# An antibody Fv against a bacterial response regulator

Target, a bacterial response regulator (residues written without a prefix): MARILVIDDENGVRSMLTRLLTHHGHSVRSEPNGKHISEVMEEFAPDLVITDIIMPETDGLETINRLREEYPQVRIIAISGGGLQVSMDHLPMARMLGAELTLSKPIDNEKLLQAVEIVTSD

Starting Fv (heavy chain H: and light chain L:, each numbered sequentially): VH: DVQLVESGGGLVQPGGSRKLSCSASGFPFIFVDMHWVRQAPEKGLEWVAYIDQDGDRKYYADTVKGRFTISRDDPKNTLFLQMTSLRSEDTAMYYCVRDLQSRRQPAFDFWGQGTTLTVSS VL: DIVMTQATSSVPVTPGESVSISCRSSKSVVTSYGFQLLYWFLQRPGQSPQLLIYRGSNRASGVPDRFSGSGSGTAFTLTISRLEAEDVGVYYCMQRLNGERTFGAGTKLELK

A model of the two together, with the target as the first chain:
Amino acid sequence: MARILVIDDENGVRSMLTRLLTHHGHSVRSEPNGKHISEVMEEFAPDLVITDIIMPETDGLETINRLREEYPQVRIIAISGGGLQVSMDHLPMARMLGAELTLSKPIDNEKLLQAVEIVTSD
Amino acid sequence: DVQLVESGGGLVQPGGSRKLSCSASGFPFIFVDMHWVRQAPEKGLEWVAYIDQDGDRKYYADTVKGRFTISRDDPKNTLFLQMTSLRSEDTAMYYCVRDLQSRRQPAFDFWGQGTTLTVSS
Amino acid sequence: DIVMTQATSSVPVTPGESVSISCRSSKSVVTSYGFQLLYWFLQRPGQSPQLLIYRGSNRASGVPDRFSGSGSGTAFTLTISRLEAEDVGVYYCMQRLNGERTFGAGTKLELK
């Protein structure tokens, strides 16, 4: 149904999301970070980007900001990392920058599918 | 239709306990952060508590820390405020407020009708 | 904590006039991305508060264009042009920076 780009630094998360979303009929591309976002956006032309906002090599909030400025039609779901995620502004800031919905790790599969349905159903 | 309906108020003696509820409908509650805001009689608005969509991050006003606990039951689309060690200063109308802030949707855009708590002997 | 100050507690008004309500914050309410986390609410008598303006200058859905928000950093103004009788009530500003949310004390508009 949708072309979905997954950005997450964890191999296990990318693999799980790719399998889950492909099983539900989506075309999926995954990347470990937002470093090459412009090339990926031009090559794949996703309808939806699902991005982790806590990543070692790129600022996920800045990735969202660039997506909103350069690709205003793309929909965005932001994911926050697990553990002691203590920044109280990361997820709210992601929404203000342009994420339609947000999720926390560990990712609940049914909640993720519901989020994708909401943001890809106009 | 978006709907937020508070309940559980009423008369309570000082030192007592009370649990407020807020029933939500008409929006995807599990993706929405929530607040409690109160208003004492003939006074201004005072923010009370916040809970994020996962129920992991909770923040409280200094005036209620240690006495109030915010929680949510996502399967039931319900927000709670557990209040203990109640004081006369806690007498107020309590509002449930959604925080669905995104590019196109502002935070604090929908408030319930409120439920009144009266702490008096 | 960020203290929100609305210096004027009450303003007598007449329908048709333009009115400005001020709000100051003790610290900047601007995020690192330039968002001004300043909000305006109207509470009419006997009603729940209604969001008017979000992030400094954006009108909420259904709010007439006679309401406008302006200002930056620590000083903000709500302007109501061509005031109508239904605009009377108490106006609150609020900041939403970080984990705590702080309201001003309110400015009441009442008919002369």
């Amino acid at each position: 149904m949708a072309r979905i780009l997954v950005i997450d630094d964890e191999n296990g998360v990318r693999s799980m999301l790719t399998r889950l979303l492909t099983h539900h009929g989506h075309s999926v591309r995954s990347e470990p970070n937002g470093k090459h976002i412009s090339e990926v956006m031009e090559e794949f032309a996703p309808d939806l980007v699902i991005t982790d906002i806590i990543m070692p090599e790129t600022d996920g909030l800045e990735t969202i900001n660039r997506l909103r400025e350069e690709y205003p039609q793309v929909r965005i779901i932001a994911i926050s990392g697990g553990g002691l995620q203590v920044s109280m502004d990361h997820l709210p800031m992601a929404r203000m920058l342009g994420a339609e919905l947000t999720l926390s790790k560990p990712i609940d599969n049914e909640k993720l599918l519901q989020a994708v349905e909401i943001v890809t159903s106009d | 239709d978006v709907q937020l309906v508070e309940s559980g108020g009423g008369l309570v003696q000082p030192g007592g306990s009370r649990k407020l509820s807020c029933s939500a409908s008409g929006f995807p509650f599990i993706f929405v952060d929530m607040h409690w805001v109160r208003q004492a009689p003939e006074k201004g608005l005072e923010w009370v508590a916040y809970i994020d969509q996962d129920g992991d991050r909770k923040y409280y006003a200094d005036t209620v820390k240690g006495r109030f606990t915010i929680s949510r039951d996502d399967p039931k689309n319900t927000l709670f405020l557990q209040m203990t060690s109640l004081r006369s200063e806690d007498t107020a109308m309590y509002y449930c407020v959604r925080d669905l802030q995104s590019r196109r949707q502002p935070a604090f855009d929908f408030w319930g009708q409120g439920t009144t708590l009266t702490v008096s002997s | 904590d960020i203290v929100m100050t609305q210096a004027t507690s009450s303003v007598p008004v007449t329908p048709g006039e333009s009115v400005s309500i001020s709000c100051r914050s003790s610290k900047s309410v601007v995020t690192s991305y330039g968002f001004q986390l300043l909000y305006w609410f109207l509470q009419r008598p006997g009603q729940s508060p209604q969001l008017l303006i979000y992030r400094g200058s954006n009108r909420a859905s259904g709010v007439p264009d006679r309401f406008s928000g302006s200002g930056s950093g620590t000083a903000f103004t709500l302007t109501i042009s061509r005031l109508e009788a239904e605009d009377v009530g108490v106006y609150y500003c609020m900041q939403r920076l970080n984990g705590e949310r702080t309201f001003g004390a309110g400015t009441k508009l009442e008919l002369k």

Nothing here is measured experimentally; all structures and binding effects are computational predictions.

## H:F31T and L:Y33V

After H:F31T and L:Y33V, the binder is predicted to hold the target far more loosely than the starting design, which remains the current lead. H:F31 in CDR-H1 packs against L101, L103, K111, Q114, A115 and I118, while L:Y33 in CDR-L1 lies against L61, M93 and L97. With both rings replaced by small branched side chains, the model finds no reliable pose. Lost hydrophobic packing is the likely cause, though the two changes cannot be separated.

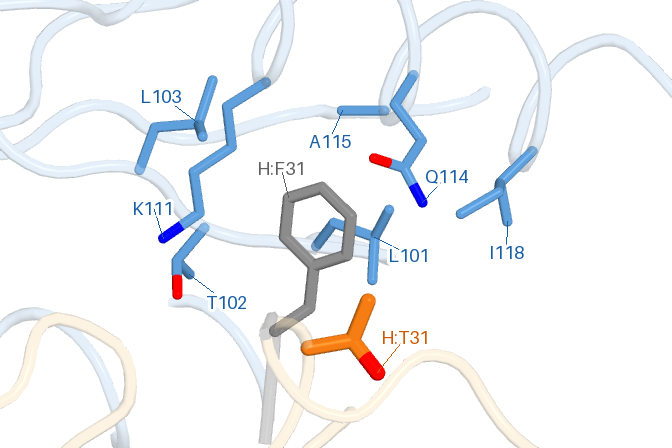
H:F31T, overlaid on the earlier pose, near L101, L103, K111 and I118, with the old side chain gray, the new one orange and target residues blue. Each close-up shows one of several predicted models, with close polar atoms joined by dashes; the text counts only contacts that most of the models share.

## H:R104K and L:G99N

With H:R104K and L:G99N, the variant's predicted binding matches the current lead's, and neither change is kept. H:R104 in CDR-H3 forms a salt bridge with E100, whereas the lysine finds no stable partner. In CDR-L3, L:N99 packs against M88, which the glycine only grazes. Elsewhere, H:D33 gains a salt bridge with R95 and H:F31 loses L103, so gains and losses may cancel.

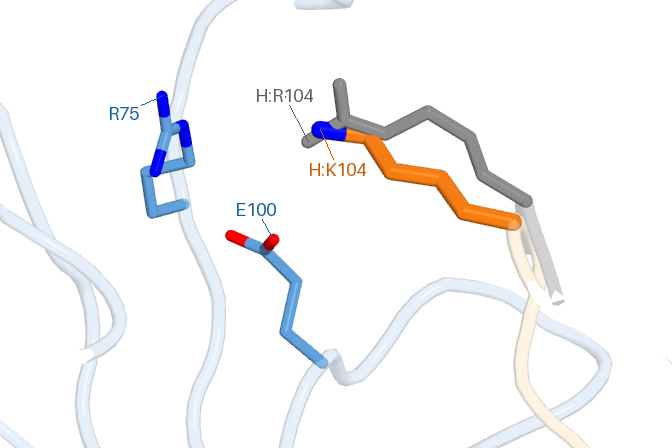
H:R104K with target residues R75 and E100.

## H:F31D, L:Y33M and L:G99A

The combination of H:F31D, L:Y33M and L:G99A is predicted to bind far more loosely and is dropped. No dependable pose emerges, so the new contacts are unknown. Aspartate brings a charge to the largely nonpolar patch under H:F31, methionine replaces the ring against L61, M93 and L97, and alanine adds a methyl near M88. The aspartate seems the harshest change, but this variant does not isolate it.

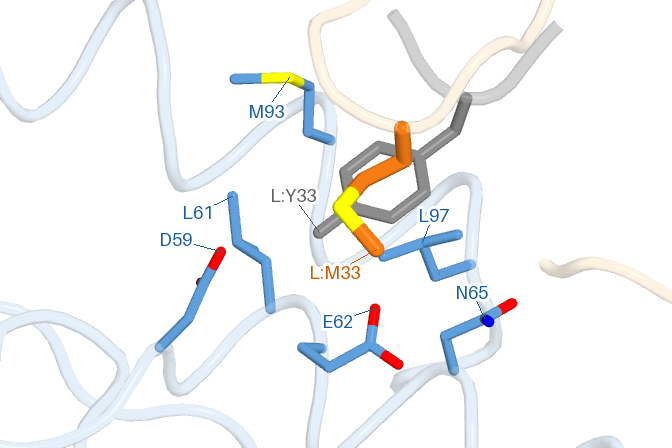
L:Y33M with target residues L61, E62, M93 and L97.

## L:L37Y

For L:L37Y, the prediction is a large impairment, and the leucine stays. Both side chains pack against M96 from CDR-L1, and the only contact lost is between H:F31 and L103. That loss also occurs in the harmless variant with H:R104K, so the contacts do not explain the result. The larger, rigid ring may simply fit poorly beside M96.

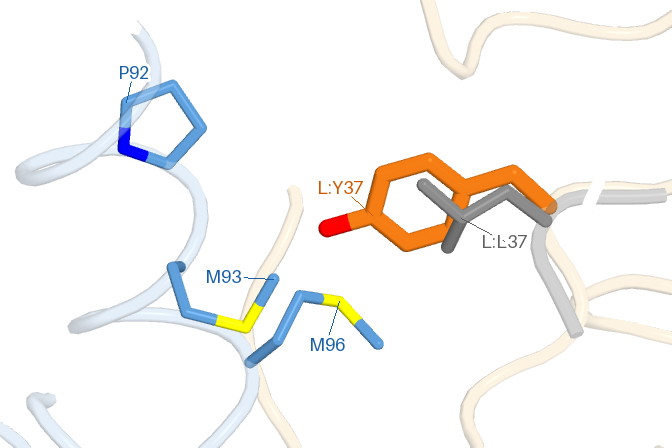
L:L37Y with target residues P92, M93 and M96.

## H:I30L, H:R57K and L:N98T

Together, H:I30L, H:R57K and L:N98T are expected to strengthen binding, and this variant becomes the current lead. H:L30 still packs against K111 but lacks the backbone hydrogen bond that H:I30 makes to it. In CDR-H2, H:K57 hydrogen bonds to the backbone of M88, where the arginine reaches that of S87. L:T98 gives up a marginal contact with D89, and H:R103 stops packing against G98. These shifts do not obviously account for the gain, and no single change can be credited.

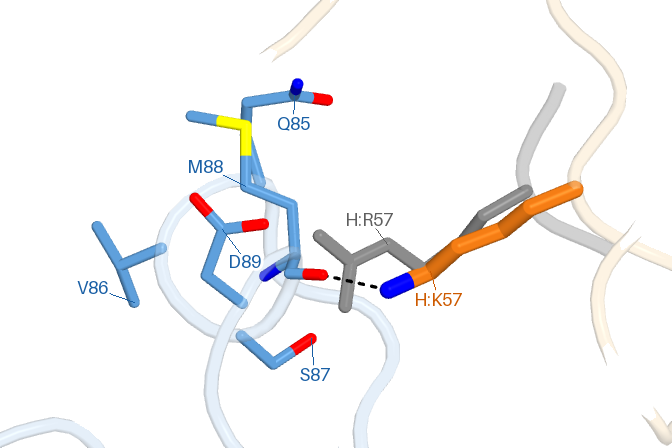
H:R57K with target residues S87, M88 and D89.

## H:D54E and H:R104W

The bottom line on H:D54E with H:R104W is essentially unchanged predicted binding, so neither is adopted. Like the aspartate, H:E54 forms a salt bridge with K111, and it now packs against S104 and hydrogen bonds to its backbone. Either acid appears to serve here. H:R104 has no persistent contact in the current lead, while the tryptophan packs against R68 and G98. H:R103 also regains G98, but the extra packing brings no net benefit.

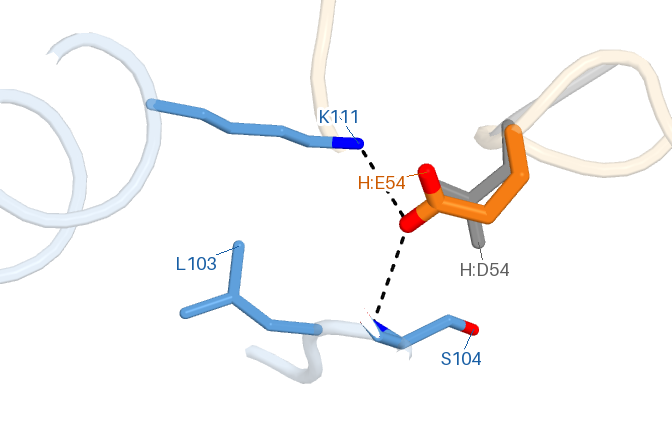
H:D54E with target residues L103, S104 and K111.

## H:F31D

After H:F31D alone, the modelled hold on the target is far looser than the current lead's, and the change is rejected. Phenylalanine packs against L101, K111, Q114, A115 and I118; with aspartate, no convincing pose remains. Burying a carboxylate among nonpolar side chains is costly, and nearby K111 apparently cannot compensate. This change is enough to disrupt the predicted complex even with L:Y33 intact.

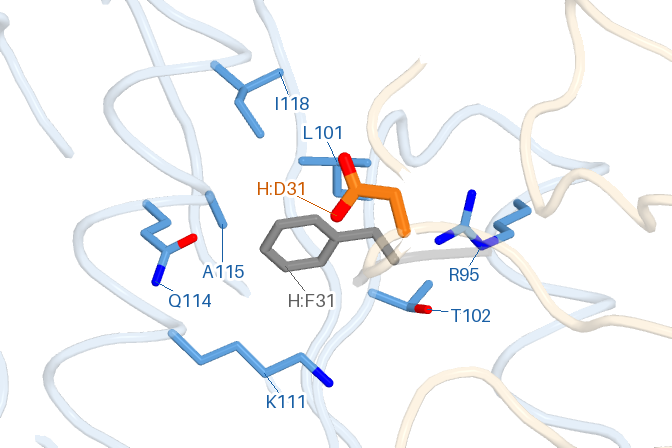
H:F31D, overlaid on the earlier pose, near L101, K111, A115 and I118.

## H:S102T

With H:S102T, predicted binding is level with the current lead, which keeps its serine. This CDR-H3 residue only brushes R95, whereas threonine, with its extra methyl, packs against it. Meanwhile, H:P28 loses its contact with I118. The small gain in packing seems either unimportant or offset.

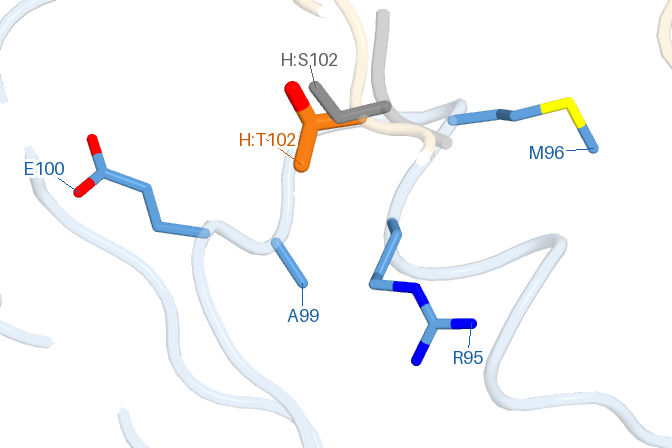
H:S102T with target residues R95, M96, A99 and E100.

## H:R104K

On its own, H:R104K is predicted to bind just like the current lead and is not retained. Neither arginine nor lysine keeps a consistent target contact in this background. Since tryptophan is also tolerated alongside H:D54E, the position appears to contribute little.

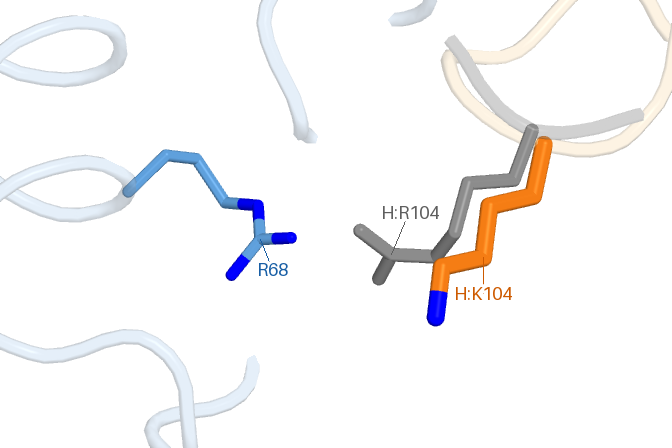
H:R104K with target residue R68.

## H:F31H

For H:F31H, the model points to a large impairment, and phenylalanine stays. Histidine preserves packing against L101, K111 and A115, hydrogen bonds to Q114 and makes a backbone hydrogen bond to R95. H:Y59 also picks up M88. However, the packing against Q114 and I118 is gone. The smaller, more polar ring probably covers this patch less well, and new hydrogen bonds do not make up the difference.

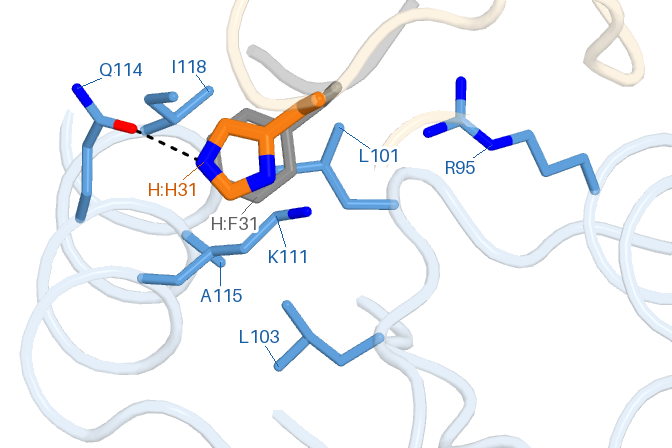
H:F31H with target residues R95, L101, K111, Q114, A115 and I118.

## H:Q53I and H:R103Q

H:Q53I with H:R103Q is expected to weaken binding, and the pair is discarded. H:Q53 in CDR-H2 hydrogen bonds to the side chain and backbone of T102; isoleucine cannot, and only skims T102 and K111. H:Q103 preserves the main-chain hydrogen bond with R95, removes a positive charge near R68, hydrogen bonds to the L97 backbone and packs against L97 and G98. Those shifts look favorable, making the lost T102 bonds the likelier cause, although neither change is tested alone.

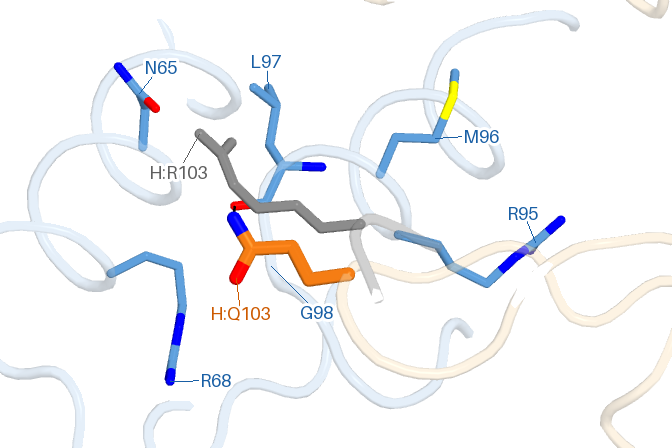
H:R103Q with target residues R68, R95, L97 and G98.

## H:L30I and L:T31V

The upshot of H:L30I and L:T31V is improved predicted binding, and both enter the current lead. Returning to H:I30 restores the backbone hydrogen bond to K111 while keeping the packing there. In CDR-L1, L:V31 rests against M93 as threonine does, but offers a methyl in place of a hydroxyl, which should suit a methionine neighbor. Either change, or both, could supply the gain.

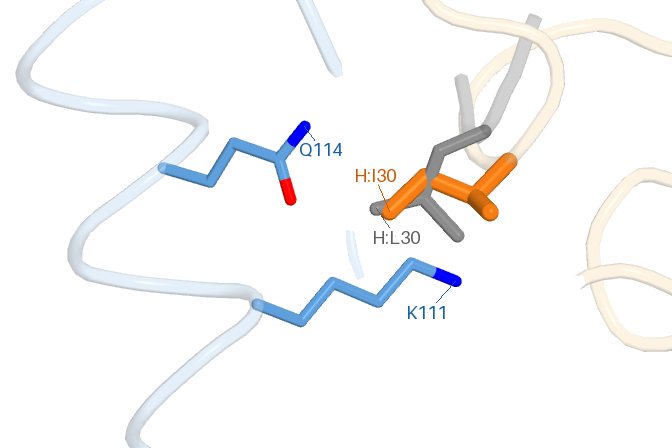
H:L30I with target residues K111 and Q114.

## L:R96G

After L:R96G, the binder is predicted to hold the target more tightly, and the variant takes over as the current lead. L:R96 in CDR-L3 places a positive charge close to the target's R95. Glycine makes no lasting contact, and L:Y33 loses a hydrogen bond to the E62 backbone. With no contact gained, relief of charge repulsion is the most plausible explanation, though a more flexible loop could also contribute.

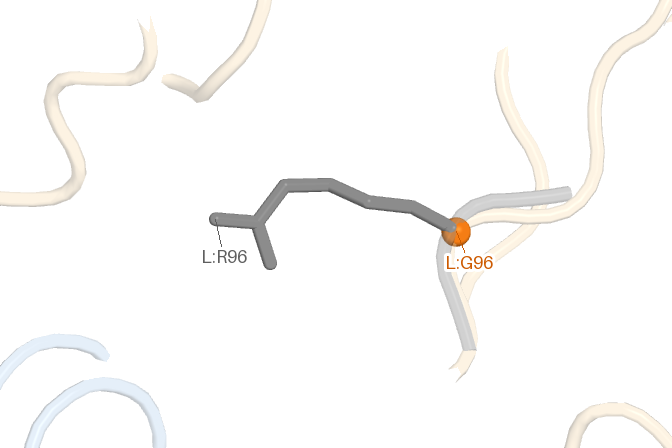
L:R96G, with no target residue near enough to be drawn.

## H:P28Y, H:S102T and L:L97F

With H:P28Y, H:S102T and L:L97F, the variant ties with the current lead in predicted binding, and none is carried forward. H:Y28 in CDR-H1 packs against I118 as proline does, and H:T102 again packs against R95. L:L97 in CDR-L3 has no regular target contact, whereas phenylalanine reaches D89, P92, M93 and M96. L:T98 gains M88, while L:R55 loses M96. The broader contact surface yields no net advantage.

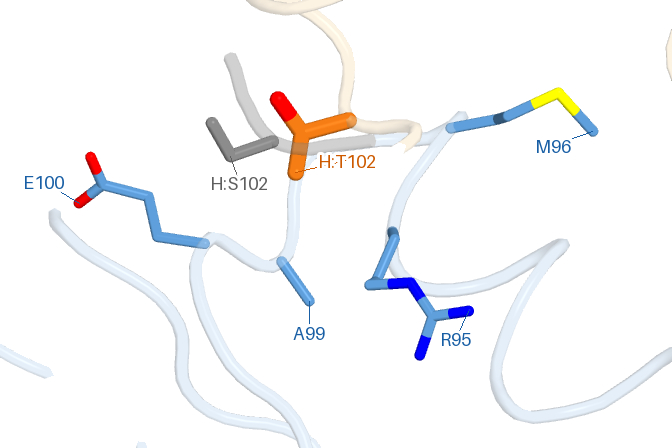
H:S102T with target residues R95, M96, A99 and E100.

## H:P28Y and L:L97F

H:P28Y and L:L97F, with H:S102 left in place, are predicted to bind much like the current lead and are set aside. H:Y28 maintains the I118 contact, L:F97 packs against P92, M93 and M96, and H:F31 loses L103. The same outcome with and without H:S102T suggests that the threonine is not masking a benefit from the two rings.

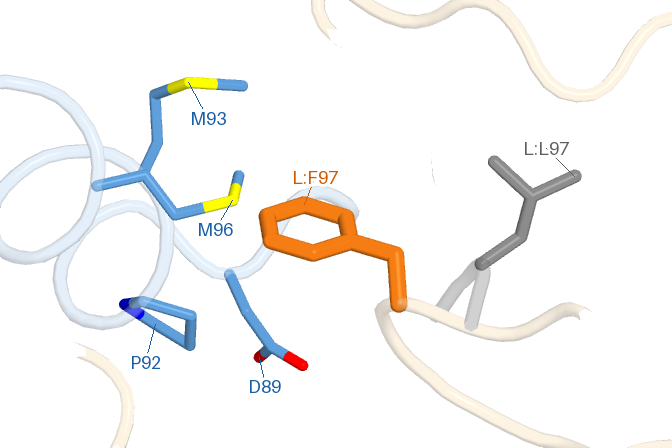
L:L97F with target residues D89, P92, M93 and M96.

## H:V32Y and L:L97M

For H:V32Y with L:L97M, the forecast is an improvement, and the variant becomes the current lead. Neither H:32 in CDR-H1 nor L:97 has a sustained target contact, before or after. Elsewhere, H:L100 gains a backbone hydrogen bond to R95 and H:F31 loses L103. The effect may be indirect, through support of the neighboring loops, but the contacts do not establish this or show which change matters.

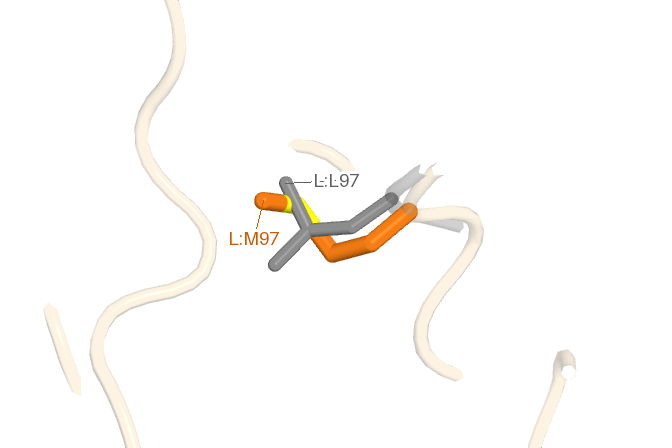
L:L97M, with no target residue near enough to be drawn.

## H:S102Q

H:S102Q is expected to leave binding about the same and is not kept. Serine packs against R95 in the current lead, whereas glutamine hydrogen bonds to the E100 backbone. H:Q101 gains a backbone hydrogen bond to R95, and H:R103 bonds to the L97 backbone and no longer sits close to R68. In exchange, H:Q53 and H:L100 lose their hydrogen bonds to R95. The polar network seems to rearrange without a net gain.

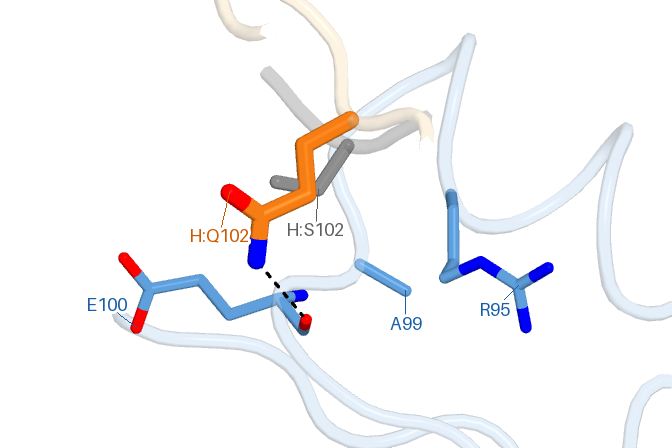
H:S102Q with target residues R95, A99 and E100.

## The final design

The best design overall is the lead produced by H:V32Y and L:L97M. It also carries H:R57K, L:T31V, L:R96G and L:N98T, with H:I30 restored. It is predicted to bind far better than the starting design, with a confidently modelled interface.

Final Fv: VH: DVQLVESGGGLVQPGGSRKLSCSASGFPFIFYDMHWVRQAPEKGLEWVAYIDQDGDKKYYADTVKGRFTISRDDPKNTLFLQMTSLRSEDTAMYYCVRDLQSRRQPAFDFWGQGTTLTVSS VL: DIVMTQATSSVPVTPGESVSISCRSSKSVVVSYGFQLLYWFLQRPGQSPQLLIYRGSNRASGVPDRFSGSGSGTAFTLTISRLEAEDVGVYYCMQGMTGERTFGAGTKLELK

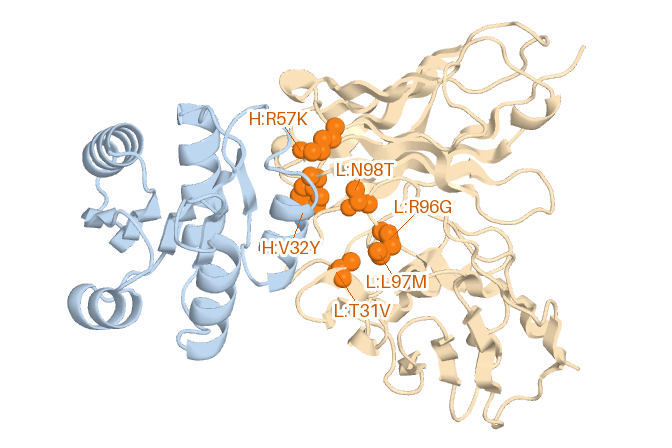
The final complex, with the target pale blue, the binder pale orange and side chains that differ from the start shown as orange spheres.

## What the target wants from a binder

The predictions favor covering two hydrophobic patches. The one around L101, A115 and I118 calls for a large nonpolar ring at H:31, where phenylalanine fares far better than histidine or aspartate. The other, formed by L61, M93, M96 and L97, is covered by L:V31, L:Y33, L:F35 and L:L37. Leucine is strongly preferred to tyrosine at L:37, while the case for L:Y33 is less certain because it is only ever changed together with H:F31.

Between the patches, the models favor matched polar partners: glutamine at H:53 for T102, an acid at H:54 for S104 and K111, and H:D33 opposite R95. H:I30 holds K111, and the backbones of H:L100 and H:R103 bond to R95. H:102 and H:104 tolerate several side chains, and added rings at H:28 and L:97 bring no predicted benefit together.

The predictions argue against polarity at H:31, a bulky ring at L:37, a positive charge at L:96 near R95 and, more tentatively, giving up the hydrogen bonds to T102.